Target, a DUF2693 domain-containing protein from Bacteroides uniformis: MTIIEKNICITVSFVRKNGYSMSEALKCAWANLKLKAALKVKIVEFYFKKTDGTLRQAFGTLKENLIGEVKGTGRKPNDNLQVYWDTEKEEYRCFKKCNLIKIA

Starting nanobody: QVQLVESGGGLVQAGGSLRLSCAASGFSEKNPSRYWYRQAPGKEREWVAAIRSKGDRTEYADSVKGRFTISRDNAKNTVYLQMNSLKPEDTAVYYCYVLRRREYWGQGTQVTVSA

Here is the predicted structure of the unmutated complex.
């Protein structure tokens, strides 16, 4: 099983545990994979549901040379969270992968 | 209209100093974080320094630490790069850069350091 297949399976399981259908969980897992790949190379506009239920529009990146030198993320690895550098807030933020709504 | 305008480039002998300026206008946030990049002939563009919109936090590439100082004048929405102890390898076009919802680049200002 490839790393991509493993990551999809982990995310599907997480999204299913949060009350989504298999179809919804598959769509969400693939969207998260696409988001992570895009974050590594550019600024991405994306939308997720905040914990209070409201929609958050975010502009984020994980491209190393785009954000200058910020030592470490300060975050522990967590397969259920997507970490990003928020270019408007100018800090690392994260959201639950099950809450990803849309990639613009 | 968003604009980034660099100035202050020129020709200087090794060991000399130059001060670059980057004036920003048209951004919704006043005094956005500013980054300096440079590109030498035949090389990729590289990050040099940054000054954050929050506080006076500054960061420098290892190749320029101790020689370059970034600062800002909030009243003018302008960031400065003071370049001291210049070396021929500092020869490049220096670009001002802002990162918000998209990337914004200035047109660049040439710095040439002669031996």
């Amino acid at each position: 099983m490839t790393i991509i297949e493993k990551n999809i399976c982990i995310t599907v399981s997480f999204v299913r545990k949060n009350g989504y259908s298999m179809s919804e969980a598959l769509k969400c897992a693939w969207a998260n994979l696409k988001l992570k790949a895009a974050l590594k190379v550019k600024i991405v506009e994306f939308y997720f549901k905040k914990t209070d239920g409201t929609l958050r529009q975010a502009f984020g990146t994980l491209k190393e040379n785009l954000i200058g030198e910020v030592k470490g993320t300060g975050r522990k690895p967590n397969d259920n969270l997507q970490v990003y550098w928020d270019t408007e807030k100018e800090e690392y933020r994260c959201f639950k992968k099950c809450n990803l709504i849309k990639i613009a | 209209q968003v604009q980034l305008v660099e100035s202050g480039g020129g020709l200087v002998q090794a060991g000399g100093s130059l001060r670059l300026s980057c004036a920003a206008s048209g951004f919704s946030e006043k005094n956005p974080s500013r980054y300096w990049y440079r590109q030498a002939p035949g090389k990729e563009r590289e990050w040099v320094a940054a000054i954050r919109s929050k506080g006076d936090r500054t960061e420098y590439a290892d190749s320029v630490k101790g020689r370059f100082t970034i600062s800002r004048d909030n009243a003018k929405n302008t960031v400065y790069l003071q370049m001291n102890s210049l070396k021929p390898e500092d020869t490049a076009v220096y670009y001002c850069y802002v990162l918000r919802r998209r990337e914004y680049w200035g047109q660049g200002t040439q710095v040439t350091v002669s031996a």

The site on the target combines hydrophobic residues (I43, F59, L66, I67 and W85), backbone groups from N65 to G68, and an acidic stretch running from T87 through E88 and E90 to E91. Numbering is sequential along each chain and follows no antibody scheme. Every structure and binding outcome here is computed, not measured. Each design is made from, and compared with, the best one so far, called the template.

## Design 1: R101M/R102F

In CDR3, R101 lies against target F59 and forms a salt bridge with E88, while binder R102 grazes target I43. For R101M/R102F, predicted binding is far lower. The variant cannot be placed reliably on the target. Losing the charge pair is a plausible cause, though the two substitutions are not separated here.

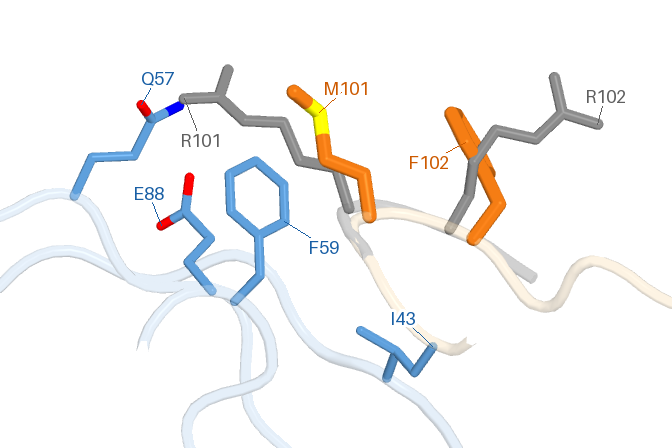
R101M/R102F near target I43, Q57, F59 and E88, with old side chains gray, new ones orange and target residues blue. The close-ups each come from a single predicted structure, whose polar contacts are dashed; a bond that most other predictions lack is treated as absent in the text.

## Design 2: R101S

This design changes only the arginine that meets target F59 and E88. R101S pushes predicted binding sharply downward, and the binder's placement is uncertain. Serine has neither the reach nor the charge of arginine, so it probably gives up both contacts.

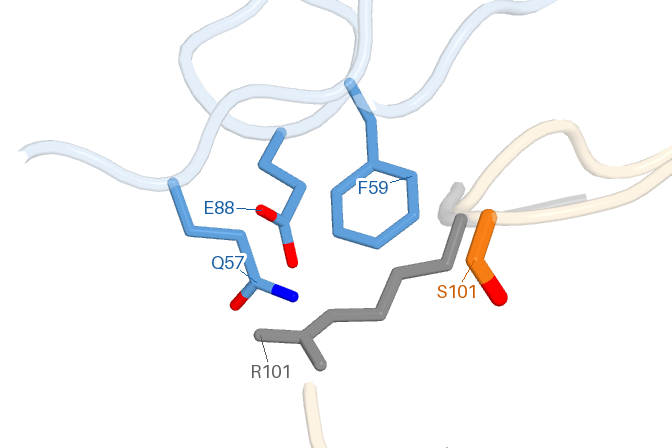
R101S laid onto the template's pose, beside target Q57, F59 and E88.

## Design 3: S28T/G55N

Neither S28 in CDR1 nor G55 in CDR2 keeps a contact with the target. The computed effect of S28T/G55N on binding is about neutral, and the template stays. The new side chains also make no lasting contact, and binder S53 loses its hydrogen bond to target E90 at no evident cost.

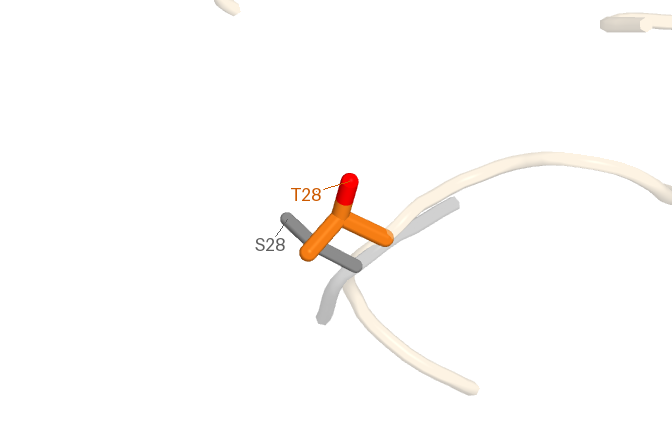
S28T, with no target residue close enough to draw.

## Design 4: S33H/R101M

S33 in CDR1 hydrogen-bonds to target E90, and binder R101 spans target F59 and E88. With S33H/R101M in place, the binder is predicted to underperform the template by a wide margin. No dependable arrangement of the complex emerges. Removing the arginine could be enough, as R101S suggests, so the histidine cannot be judged.

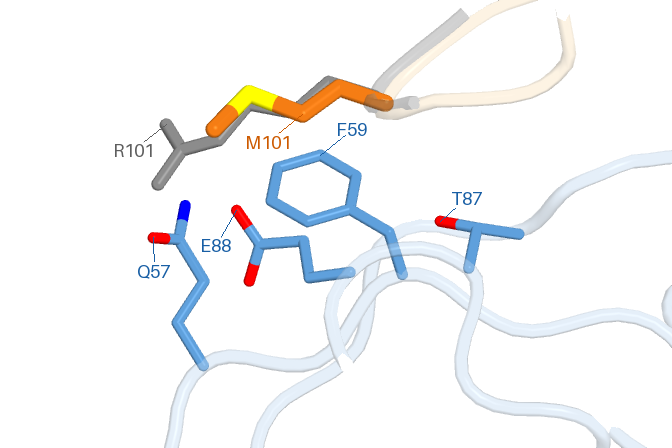
R101M beside target Q57, F59, T87 and E88.

## Design 5: L99F/R100N

In CDR3, L99 nestles among target I43, L66 and T87. Binder R100 hydrogen-bonds to the backbone of target T87 and E88 and pairs with E90. Next to the template, the L99F/R100N variant is predicted to bind worse. Its contacts are too uncertain to read, but a rigid phenyl ring may be too bulky for the space leucine fills.

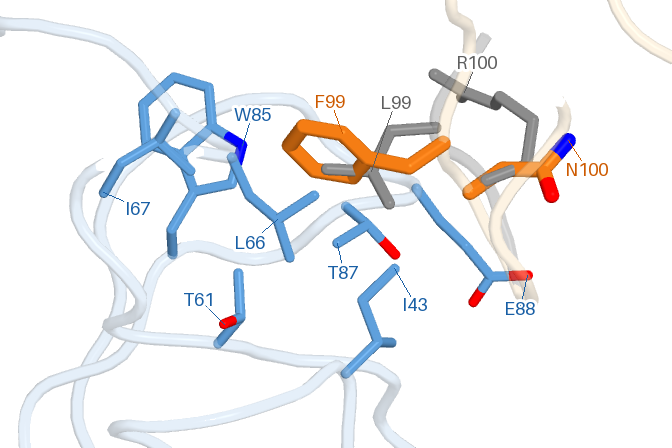
L99F/R100N among target I43, L66, W85, T87 and E88.

## Design 6: R101Y

Tyrosine replaces the arginine that rests on target F59 and pairs with E88. For R101Y, modelled binding is much lower, with no well-defined placement. A ring could in principle stack on F59, yet tyrosine fares as poorly as serine, which points to a need for the positive charge.

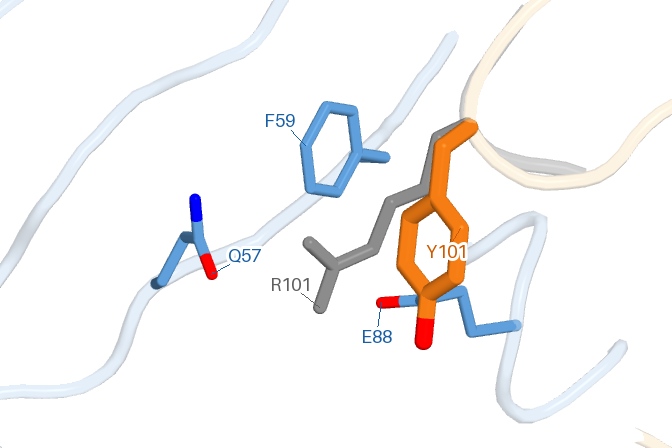
R101Y laid onto the template's pose, beside target Q57, F59 and E88.

## Design 7: L99Q/R100N

These substitutions replace the leucine against target I43, L66 and T87 and the arginine engaging T87, E88 and E90. L99Q/R100N leaves predicted binding basically where it was and is not kept. Q99 hydrogen-bonds to target W85 and the L66 backbone and still touches T87, while binder N100 keeps only its backbone bond to target T87. The new polar contacts may offset the lost ones. Since design 5 also carries R100N, its setback appears tied to having phenylalanine instead of glutamine.

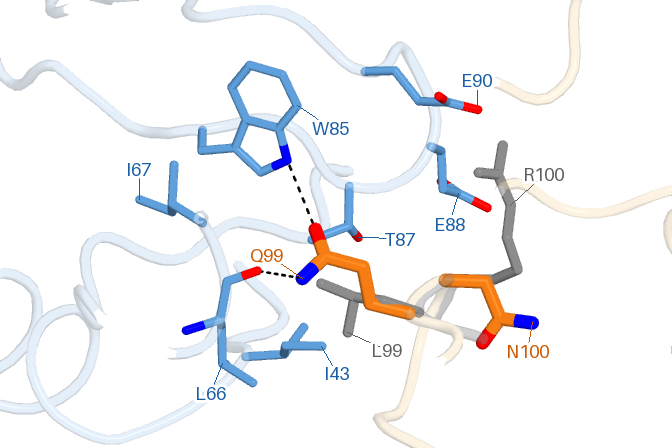
L99Q/R100N among target L66, W85, T87, E88 and E90.

## Design 8: S33N

Binder S33 offers a hydrogen bond to target E90. The expected effect of S33N on binding is roughly neutral, so the template is unchanged. N33 lies against E90 and bonds to it through the binder's backbone, while binder S53 loses its bond to that glutamate. Gain and loss may cancel.

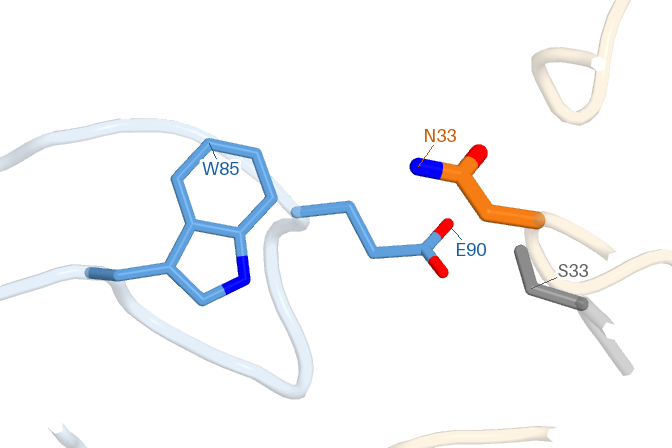
S33N beside target W85 and E90.

## Design 9: S33T

Threonine adds a methyl group to the serine bonded to target E90. With S33T in place, the binder is predicted to roughly match the template, which stays. The hydrogen bond persists, presumably because the hydroxyl does.

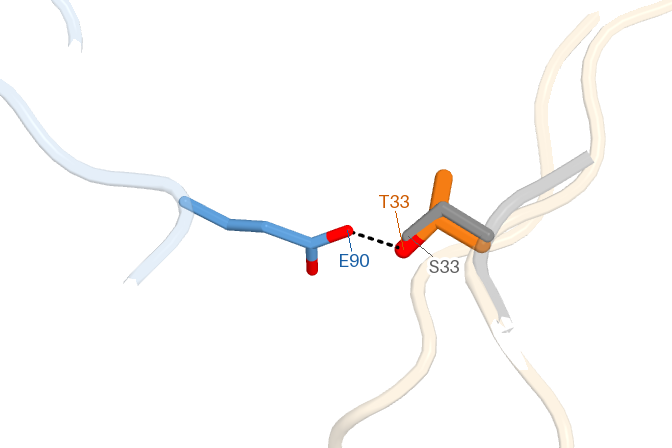
S33T beside target E90.

## Design 10: E59D

E59 in CDR2 only brushes target G68, E69 and V70. The E59D variant is modelled to bind about as well as the template and is not adopted. The shorter aspartate grazes target E69 alone, suggesting that these peripheral contacts contribute little.

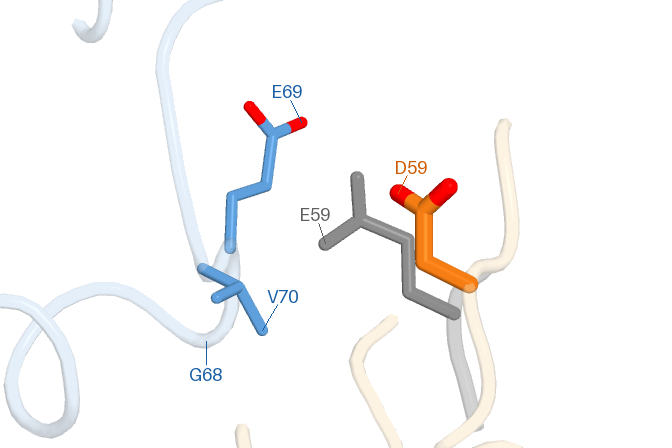
E59D near target G68, E69 and V70.

## Design 11: P32I

P32 in CDR1 has no consistent contact with the target. For P32I, predicted binding is far higher, and this design becomes the template. I32 itself only skims target E90, but neighbouring binder S33 gains a backbone hydrogen bond to that glutamate. Proline restricts backbone geometry, so its removal probably lets the loop settle against E90.

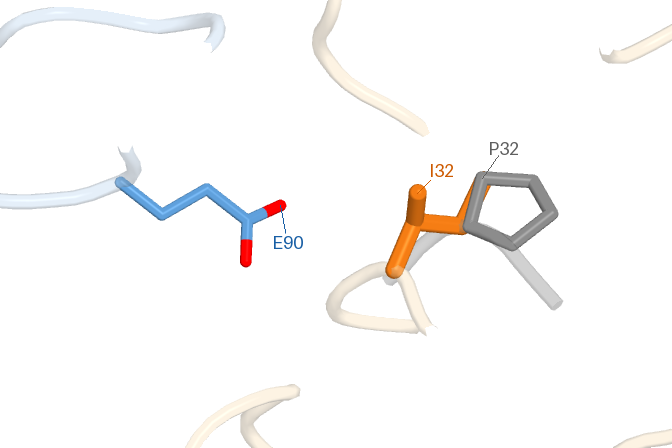
P32I near target E90.

## Design 12: S33N/G55N

Binder S33 now holds target E90 through both side chain and backbone, while binder G55 has no stable contact. S33N/G55N pushes predicted binding upward, and both substitutions join the template. N33 keeps the backbone bond and rests against E90, and N55 finds no steady partner.

Both were in neutral designs before P32I, so the benefit may depend on the altered loop or on their pairing. Unlike in designs 3 and 8, the bond from binder S53 to target E90 is present.

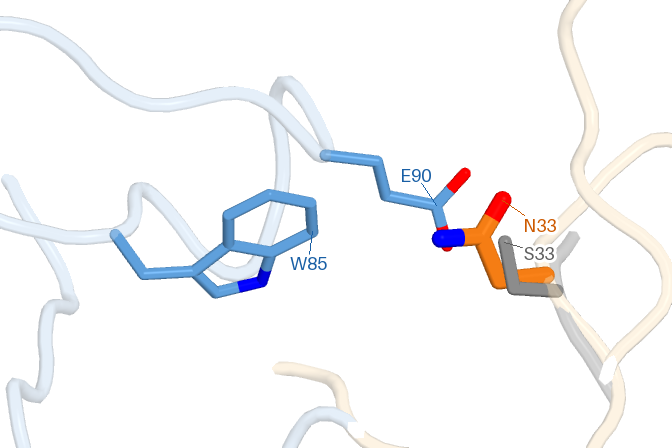
S33N beside target W85 and E90.

## Design 13: Y35V

Y35 in CDR1 leans on target I67. The computed effect of Y35V on binding is negative. Valine loses that contact, and binder Y37 and R52 lose their hydrogen bonds to the backbone of target G68 and I67, respectively. The ring likely holds this target loop where those residues can reach it.

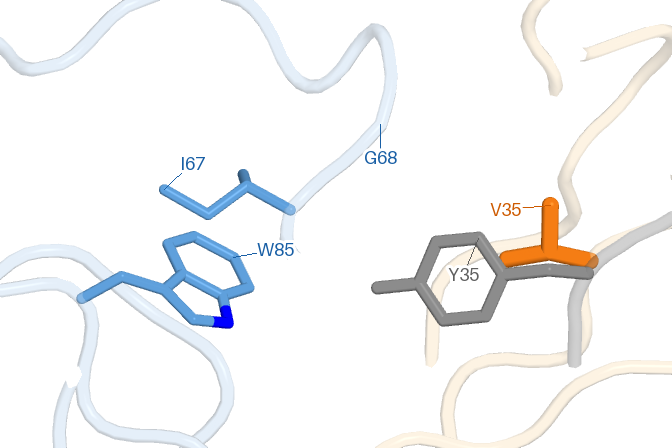
Y35V near target I67, G68 and W85.

## Design 14: Y35R/S53Y

Binder Y35 covers target I67, and S53 in CDR2 hydrogen-bonds to target E90. With Y35R/S53Y in place, the binder is predicted to fall far short of the template. R35 bonds to the I67 backbone, Y53 makes no lasting contact, and binder Y37 and R52 again lose their bonds to target G68 and I67. R52 turns to the backbone of target E90, while binder N33 trades its backbone bond to E90 for a side-chain one. The interface seems to shift, though neither substitution can be blamed alone.

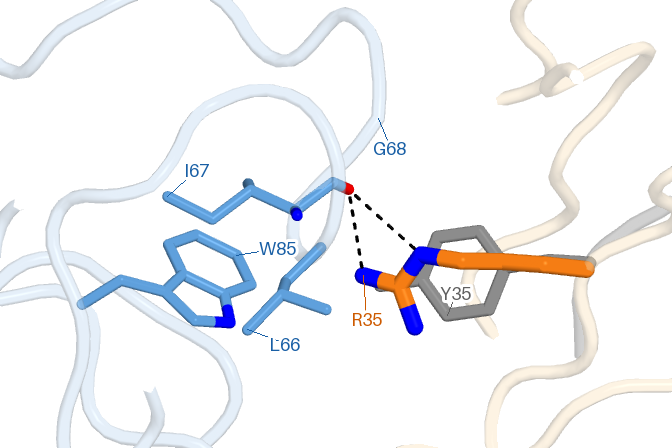
Y35R near target L66, I67, G68 and W85.

## Design 15: R100S/E103Q

In CDR3, R100 bonds to target T87 and E88 and pairs with E90, while binder E103 sits against target L66. Next to the template, the R100S/E103Q variant is expected to bind worse. Q103 still meets L66, but S100 retains only its backbone bond to T87. The lost arginine contacts are the likelier cause, with no Q99 to compensate as it may in design 7.

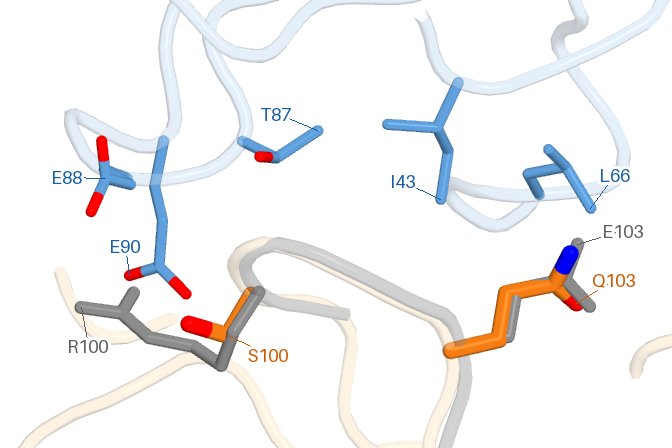
R100S/E103Q near target I43, L66, T87, E88 and E90.

## Design 16: N31G/E103A

N31 in CDR1 lightly touches target E90, and binder E103 rests on target L66. For N31G/E103A, predicted binding is about steady, and the template stays. G31 loses contact and A103 only brushes target I43, so neither original side chain appears essential.

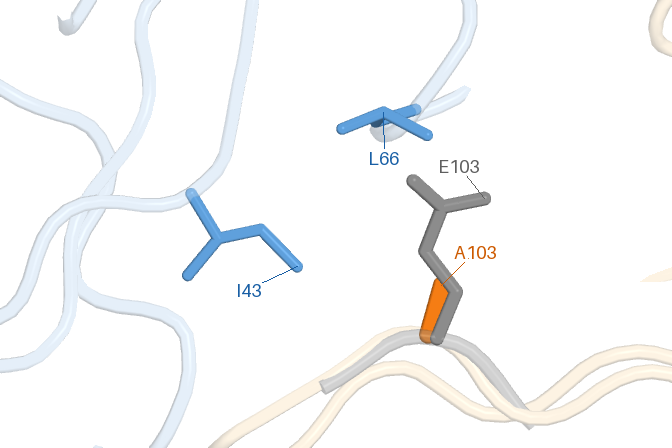
E103A near target I43 and L66.

## The final design and what the target wants

The best design carries P32I/S33N/G55N and is predicted to bind far better than the start: QVQLVESGGGLVQAGGSLRLSCAASGFSEKNINRYWYRQAPGKEREWVAAIRSKNDRTEYADSVKGRFTISRDNAKNTVYLQMNSLKPEDTAVYYCYVLRRREYWGQGTQVTVSA

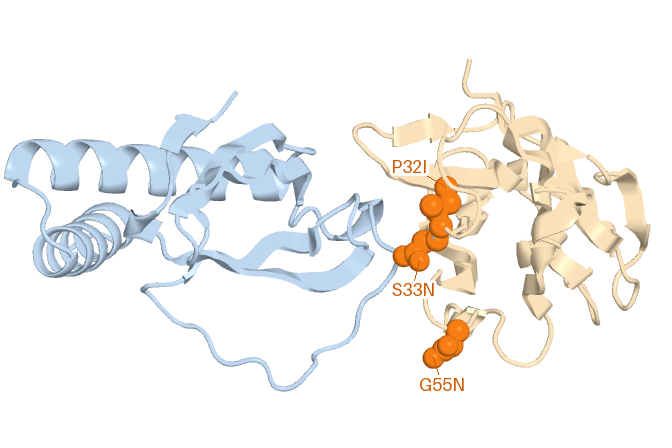
The final complex, with the target pale blue, the binder pale orange and the side chains changed from the start as orange spheres.

The predictions favor arginines in CDR3 facing the acidic stretch. Binder R101 is the clearest case: in the final model it pairs with target E88, lies on F59 and hydrogen-bonds to Q57, and every design replacing it does far worse. Binder R100, paired with target E90, is also worth keeping, although asparagine is tolerated alongside Q99.

Around target E90, the predictions prefer isoleucine to proline at binder position 32, apparently so that the backbone at 33 can bond to the glutamate. Position 33 accepts small polar residues, with N33 plus N55 favored once I32 is present. In the final model, binder S53 also bonds to target E90, and binder K54 pairs with target E91.

On the hydrophobic side, the models favor binder Y35 over target I67 and binder L99 against target I43 and L66. Binder Y37, W47, R52 and Y97 line the target from N65 to E69 but remain untested. Binder positions 28, 31, 59 and 103 appear tolerant. The predictions argue against replacing R101, giving up the ring at 35, or using the L99F/R100N and R100S/E103Q combinations.